# Mutating an antibody Fv against a MaoC-like protein

A tyrosine on a strand near the N-terminus is the only aromatic residue at this site on the target, a MaoC-like domain-containing protein from Lactobacillales. The binder is an antibody Fv. All structures and binding effects here, however plausible, are computed rather than measured.

Target sequence: MKIYKQINERDLVNYLKISYDTNPLHSLEQPIIPGNLLLYLLEKMYQKTYQEQLTYLKVTFFSPAVLQEILCFDFNQKTFQINDTNQKMILKGVWNK

Starting Fv: VH: QVQLQESGPGLVEPSGTLSLTCAVSGGSISDGNKWTWVRQTPGTGLEWIGEISSSGSTDYNPSLKSRVTISVDKSKNQFSLKLSSVIAADTAAYYCARLRPSRLYLDYWGQGTLVTVSS VL: DIQMTQSPSSLSASVGDRVSITCRASQNVGELLNWYQQKPGKAPKLLINAATDLGSGVPSRVSGSGSGTDFTLTISSLQSEDFATYYCQQAMFQPPTFGQGTKVEIK

Numbering runs sequentially along each chain. Binder residues are marked VH or VL, and all others belong to the target. Each mutant is made from the parent, the best design so far, and compared with it.

Initially, VH Leu104 and VL Leu32 rest against that tyrosine, Tyr4. VH Asp59 forms a salt bridge with Lys2, while VL Met92 and VL Phe93 cover Ile3. Backbone hydrogen bonds join VL Met92 to Tyr4 and VL Gln94 to Lys2. VH also reaches Ile70 and the loop from Thr85 to Gln87.

## VH Ser57Gln/Asp59Tyr

Problem: What does VH Ser57Gln/Asp59Tyr do in CDR-H2?

Solution: This mutant is predicted to bind far worse. In the parent, the serine hydrogen-bonds to Gln87 and the aspartate pairs with Lys2. The mutant cannot be placed reliably on the target. Losing the charge pair is a plausible cause, but the mutations are not separated here.

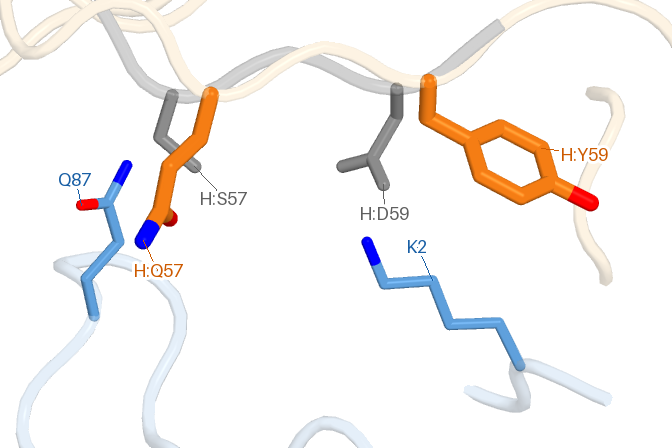
VH Ser57Gln/Asp59Tyr is shown with Lys2 and Gln87, with old side chains gray, new ones orange and target residues blue. Throughout, dashed lines are the polar contacts of just the one model drawn; the description keeps to bonds found in a majority of the models.

## VH Pro101Thr/VL Ala91Val

Problem: How does VH Pro101Thr/VL Ala91Val, spanning CDR-H3 and CDR-L3, fare?

Solution: It is predicted to bind better and becomes the parent. The proline lay against Thr85 and bonded to it through its backbone; the threonine hydrogen-bonds to the backbone of Thr85. The valine, like the alanine, only grazes Tyr4. VH Leu104 gains contact with Ile70, while VH Ser57 loses its bond to Gln87. CDR-H3 may sit more comfortably, though either mutation could be responsible.

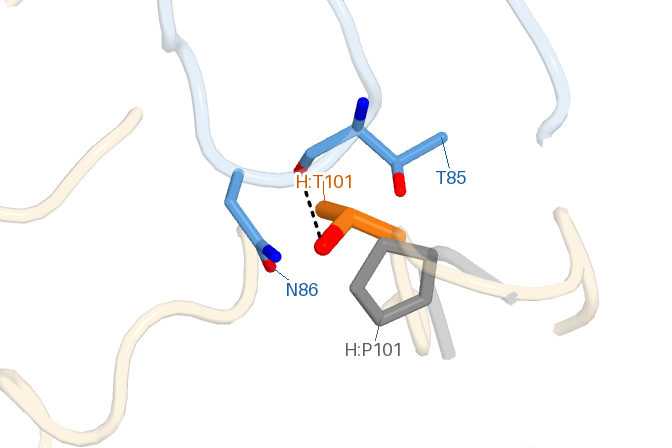
VH Pro101Thr appears beside Thr85 and Asn86.

## VH Asp59Ser/VL Met92Thr

Problem: What follows from introducing small hydroxyl side chains with VH Asp59Ser/VL Met92Thr?

Solution: Predicted binding is worse. The serine hardly reaches Lys2, and the salt bridge is gone. The threonine keeps the backbone bond to Tyr4 but gives up methionine's packing against Ile3. Either loss could outweigh the contacts gained elsewhere with Ile70, Thr85 and Asn86.

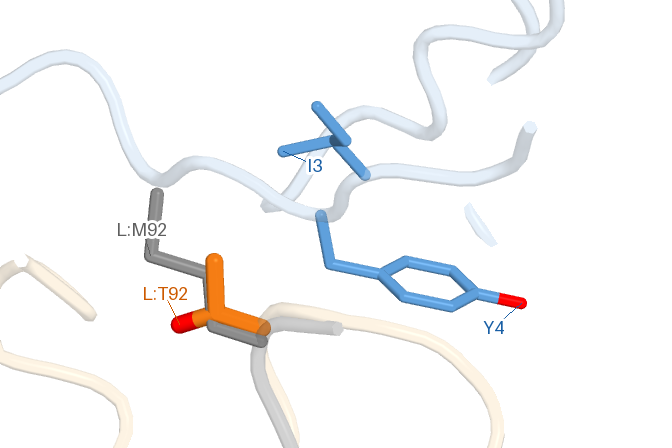
VL Met92Thr is drawn with Ile3 and Tyr4.

## VH Leu104Trp/VL Gln94Asp

Problem: What is the effect of VH Leu104Trp/VL Gln94Asp?

Solution: The pair is predicted to bind far worse. The CDR-H3 leucine nestled against Tyr4 and Ile70, and the CDR-L3 glutamine lay along Lys2, bonded backbone to backbone. No dependable structure emerges for the mutant complex, so crowding by tryptophan is only a possibility.

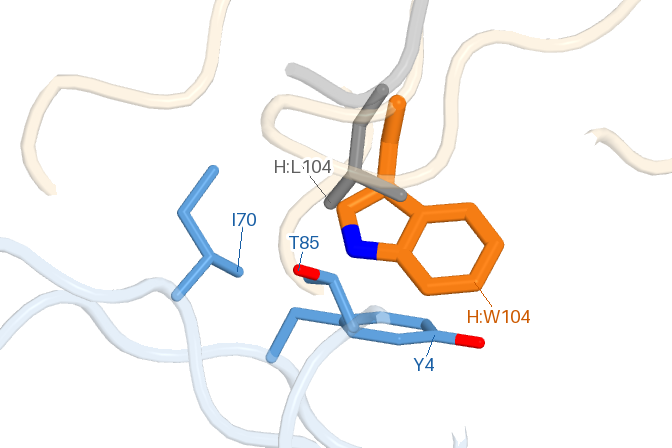
VH Leu104Trp is overlaid on the parent's pose near Tyr4, Ile70 and Thr85.

## VH Asp59Lys/Ser102Tyr

Problem: How does VH Asp59Lys/Ser102Tyr compare with the parent?

Solution: Far worse binding is predicted. Lysine replaces the acidic partner of Lys2, and tyrosine replaces a CDR-H3 serine that skimmed Ile70 and Thr85. Repulsion between the lysines would make sense, but the mutant's placement is uncertain and the tyrosine may contribute.

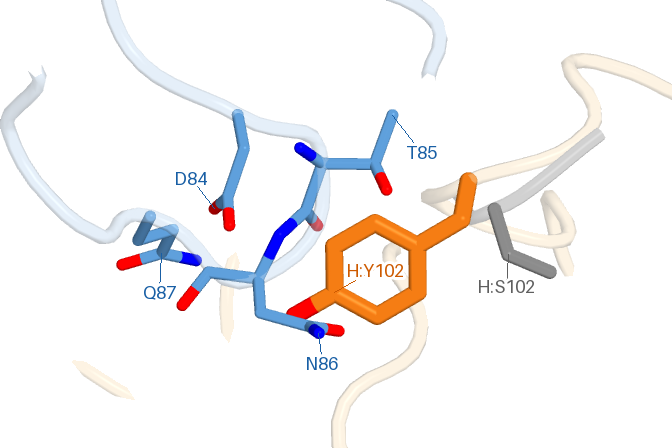
VH Ser102Tyr is overlaid on the parent's pose beside Asp84, Thr85, Asn86 and Gln87.

## VH Leu104Asp

Problem: What happens when VH Leu104Asp puts an acid in CDR-H3?

Solution: The mutant is predicted to bind far worse. Leucine offered Tyr4 and Ile70 a nonpolar surface, whereas aspartate is shorter and costly to remove from water. That mismatch is an inference, since the new complex cannot be modelled with confidence.

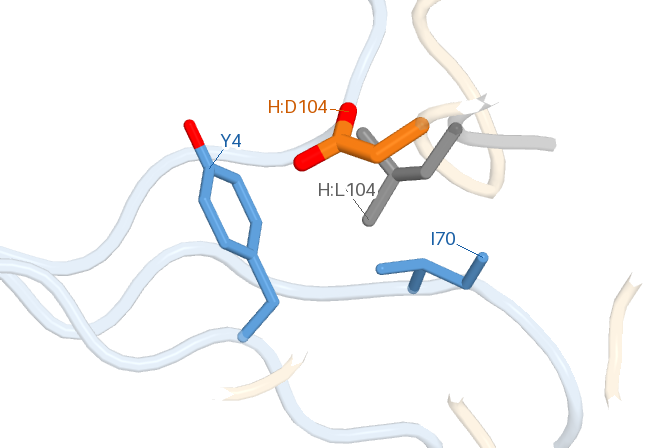
VH Leu104Asp is laid onto the parent's pose with Tyr4 and Ile70.

## VL Val91Gln/Phe93Gln

Problem: How does CDR-L3 respond to VL Val91Gln/Phe93Gln?

Solution: This version is predicted to bind worse. VL position 91 still only brushes Tyr4, while VL Gln93 lies against Met1 instead of Ile3. VH Thr101 gains packing with Thr85. Uncovering the nonpolar Ile3 may be the cost, although neither mutation is tested alone.

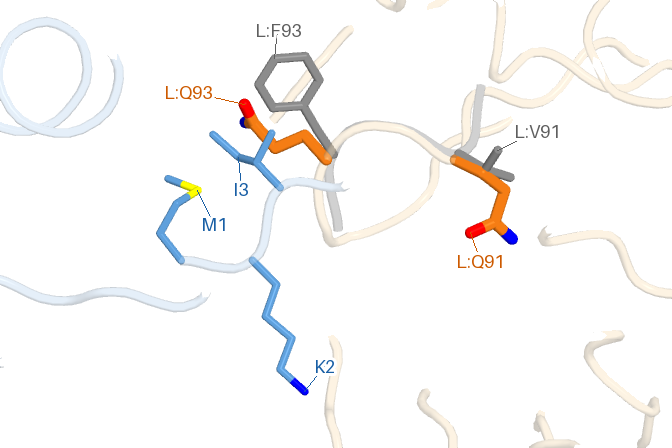
VL Val91Gln/Phe93Gln is shown with Met1, Lys2 and Ile3.

## VL Val91Thr/Phe93Trp

Problem: What does VL Val91Thr/Phe93Trp do at the same positions?

Solution: It too is predicted to bind worse. Tryptophan keeps phenylalanine's contact with Ile3, and threonine stays at the fringe of Tyr4. CDR-H3 even adds contacts with Thr85 and Asn86, so the contacts do not explain the decline.

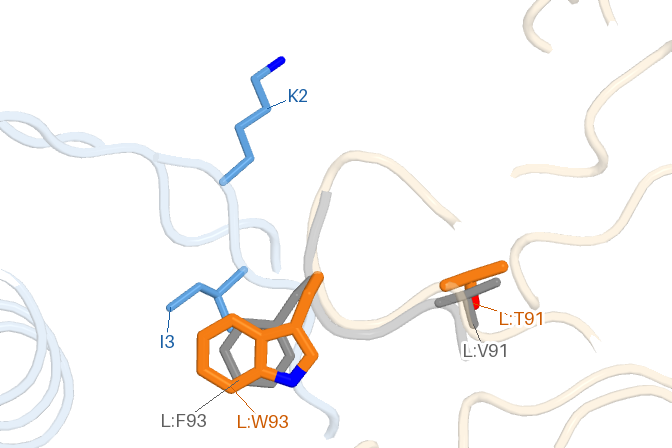
VL Val91Thr/Phe93Trp appears with Lys2 and Ile3.

## VH Arg103Ile

Problem: What comes of removing a CDR-H3 charge with VH Arg103Ile?

Solution: The prediction is for worse binding. In this parent the arginine only grazes Ile70, and isoleucine does the same. VH Thr101 gains packing against Thr85, which leaves the result unexplained.

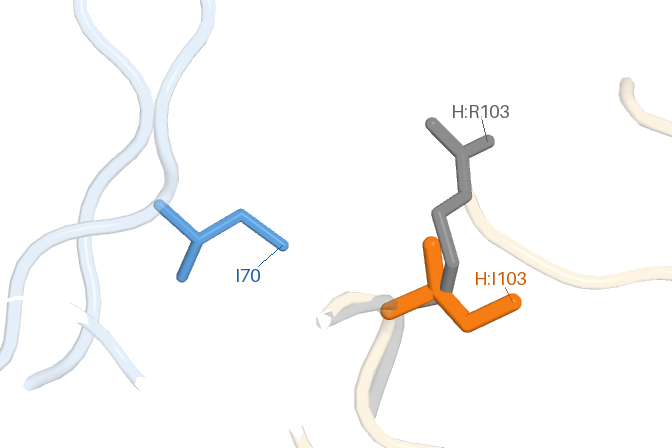
VH Arg103Ile is drawn beside Ile70.

## VH Asp59Tyr

Problem: What does VH Asp59Tyr do on its own?

Solution: It is predicted to bind far worse. Both the salt bridge and the packing with Lys2 vanish, and the tyrosine finds no lasting partner. VL Gln94 picks up contact with Tyr4, apparently a poor substitute. This mutation alone could thus account for the earlier drop with VH Ser57Gln/Asp59Tyr.

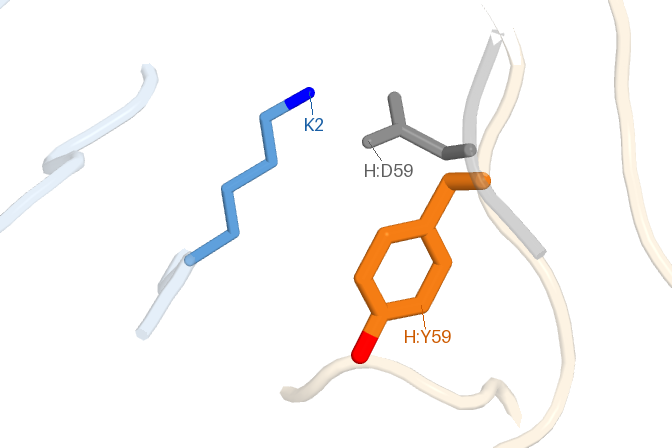
VH Asp59Tyr is shown near Lys2.

## VH Asp59Glu

Problem: How does the longer acid of VH Asp59Glu fare?

Solution: The Fv is predicted to bind worse. Glutamate retains the salt bridge and packing with Lys2, but VL Gln94 loses its backbone bond and packing with that lysine. The extra methylene may disturb an arrangement that lets both chains hold Lys2.

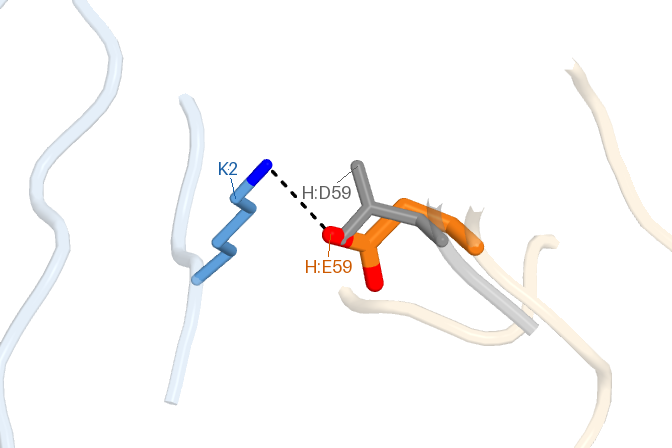
VH Asp59Glu appears beside Lys2.

## VH Ser53Asn/Ser102Lys

Problem: What results from VH Ser53Asn/Ser102Lys, in CDR-H2 and CDR-H3?

Solution: Better binding is predicted, and both mutations carry forward. VH Ser53 scarcely met Gln87, whereas the asparagine hydrogen-bonds to Asn86. The lysine, like its predecessor, just skims Ile70 and Thr85. In CDR-H1, the backbone of VH Gly32 now bonds to Asn86, and VH Lys34 rests on Asn86 while bonding to the backbone of Thr85. This polar network probably helps, though the credit cannot be divided between the mutations.

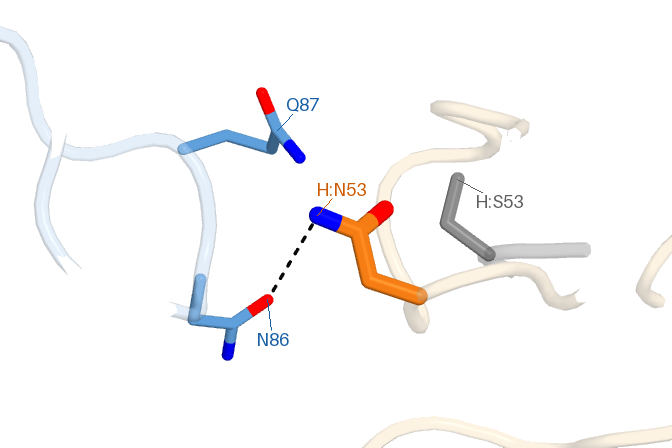
VH Ser53Asn is drawn with Asn86 and Gln87.

## VL Gly30Glu

Problem: What changes when VL Gly30Glu adds an acid to CDR-L1?

Solution: The mutant is predicted to bind better and takes over as parent. Glycine had no stable contact with the target, while glutamate forms a salt bridge with Lys5. The gain likely comes from reaching a positive charge without giving up existing contacts.

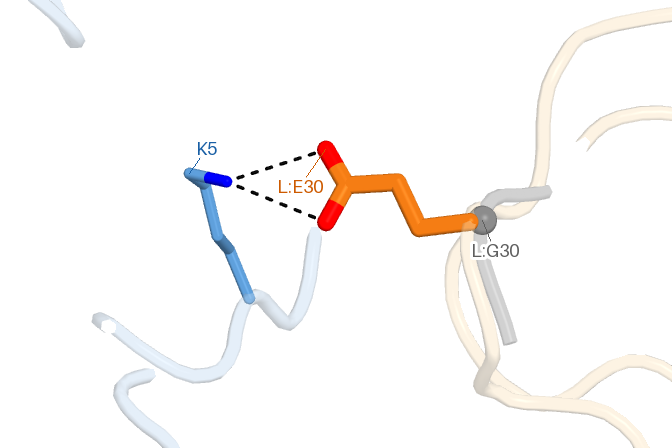
VL Gly30Glu is shown beside Lys5.

## VH Leu104Tyr

Problem: What does the aromatic ring of VH Leu104Tyr bring?

Solution: Predicted binding is far worse. Leucine by now touches Tyr4, Ile70 and Thr85, and tyrosine loses Ile70. VH Asp59 also stops packing against Lys2. VH Lys102 gains packing and a salt bridge with Glu69, plus a backbone bond to Ile70. The ring may shift the interface at a cost these additions cannot repay.

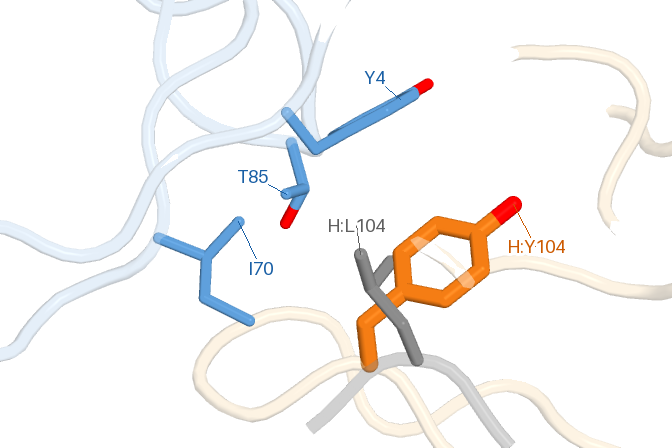
VH Leu104Tyr appears among Tyr4, Ile70 and Thr85.

## VL Phe93Leu

Problem: How does the aliphatic side chain of VL Phe93Leu compare?

Solution: The mutant is predicted to bind about as well, and the parent is kept. Leucine preserves the contact with Ile3 and also meets Met1, suggesting that this spot does not require an aromatic ring.

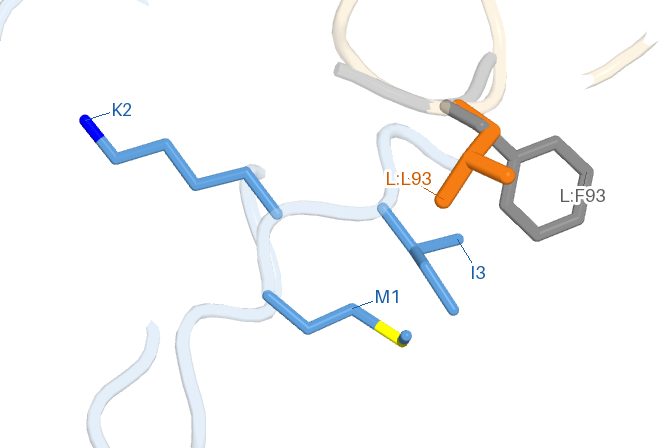
VL Phe93Leu is drawn with Met1, Lys2 and Ile3.

## VH Ser53Asn/Pro101Thr/Ser102Lys with VL Gly30Glu/Ala91Val

The best design overall carries these five mutations. It is predicted to bind far better than the starting Fv, and its interface is modelled with confidence.

Final Fv: VH: QVQLQESGPGLVEPSGTLSLTCAVSGGSISDGNKWTWVRQTPGTGLEWIGEINSSGSTDYNPSLKSRVTISVDKSKNQFSLKLSSVIAADTAAYYCARLRTKRLYLDYWGQGTLVTVSS VL: DIQMTQSPSSLSASVGDRVSITCRASQNVEELLNWYQQKPGKAPKLLINAATDLGSGVPSRVSGSGSGTDFTLTISSLQSEDFATYYCQQVMFQPPTFGQGTKVEIK

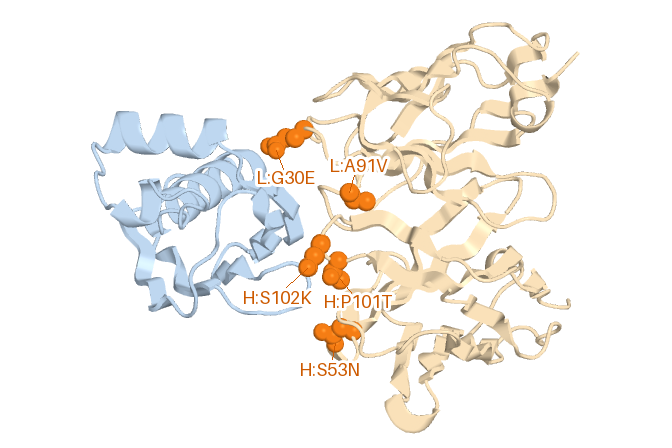
The whole final complex shows the target in pale blue, the binder in pale orange and the side chains that differ from the start as orange spheres.

## What does this target want from a binder?

The predictions favor a short acid at VH 59, aspartate, facing Lys2, and a medium-sized aliphatic side chain at VH 104, leucine, against Tyr4, Ile70 and Thr85. They also favor a CDR-L3 that bonds to the target's backbone through VL 92 and VL 94 while covering Ile3 with nonpolar groups: methionine at VL 92 and phenylalanine or leucine at VL 93.

Around this core, predicted binding benefits from glutamate at VL 30, opposite Lys5. Asparagine at VH 53 and threonine at VH 101 appear to suit the polar loop at Thr85 and Asn86, although each arrived with a second mutation.

The predictions argue against removing, reversing or lengthening the acid at VH 59, placing an acid or aromatic ring at VH 104, and exchanging VH Arg103 for isoleucine. Paired mutations that take packing away from Ile3 are also disfavored. Extra contacts at the edges are not expected to make up for a disturbed core.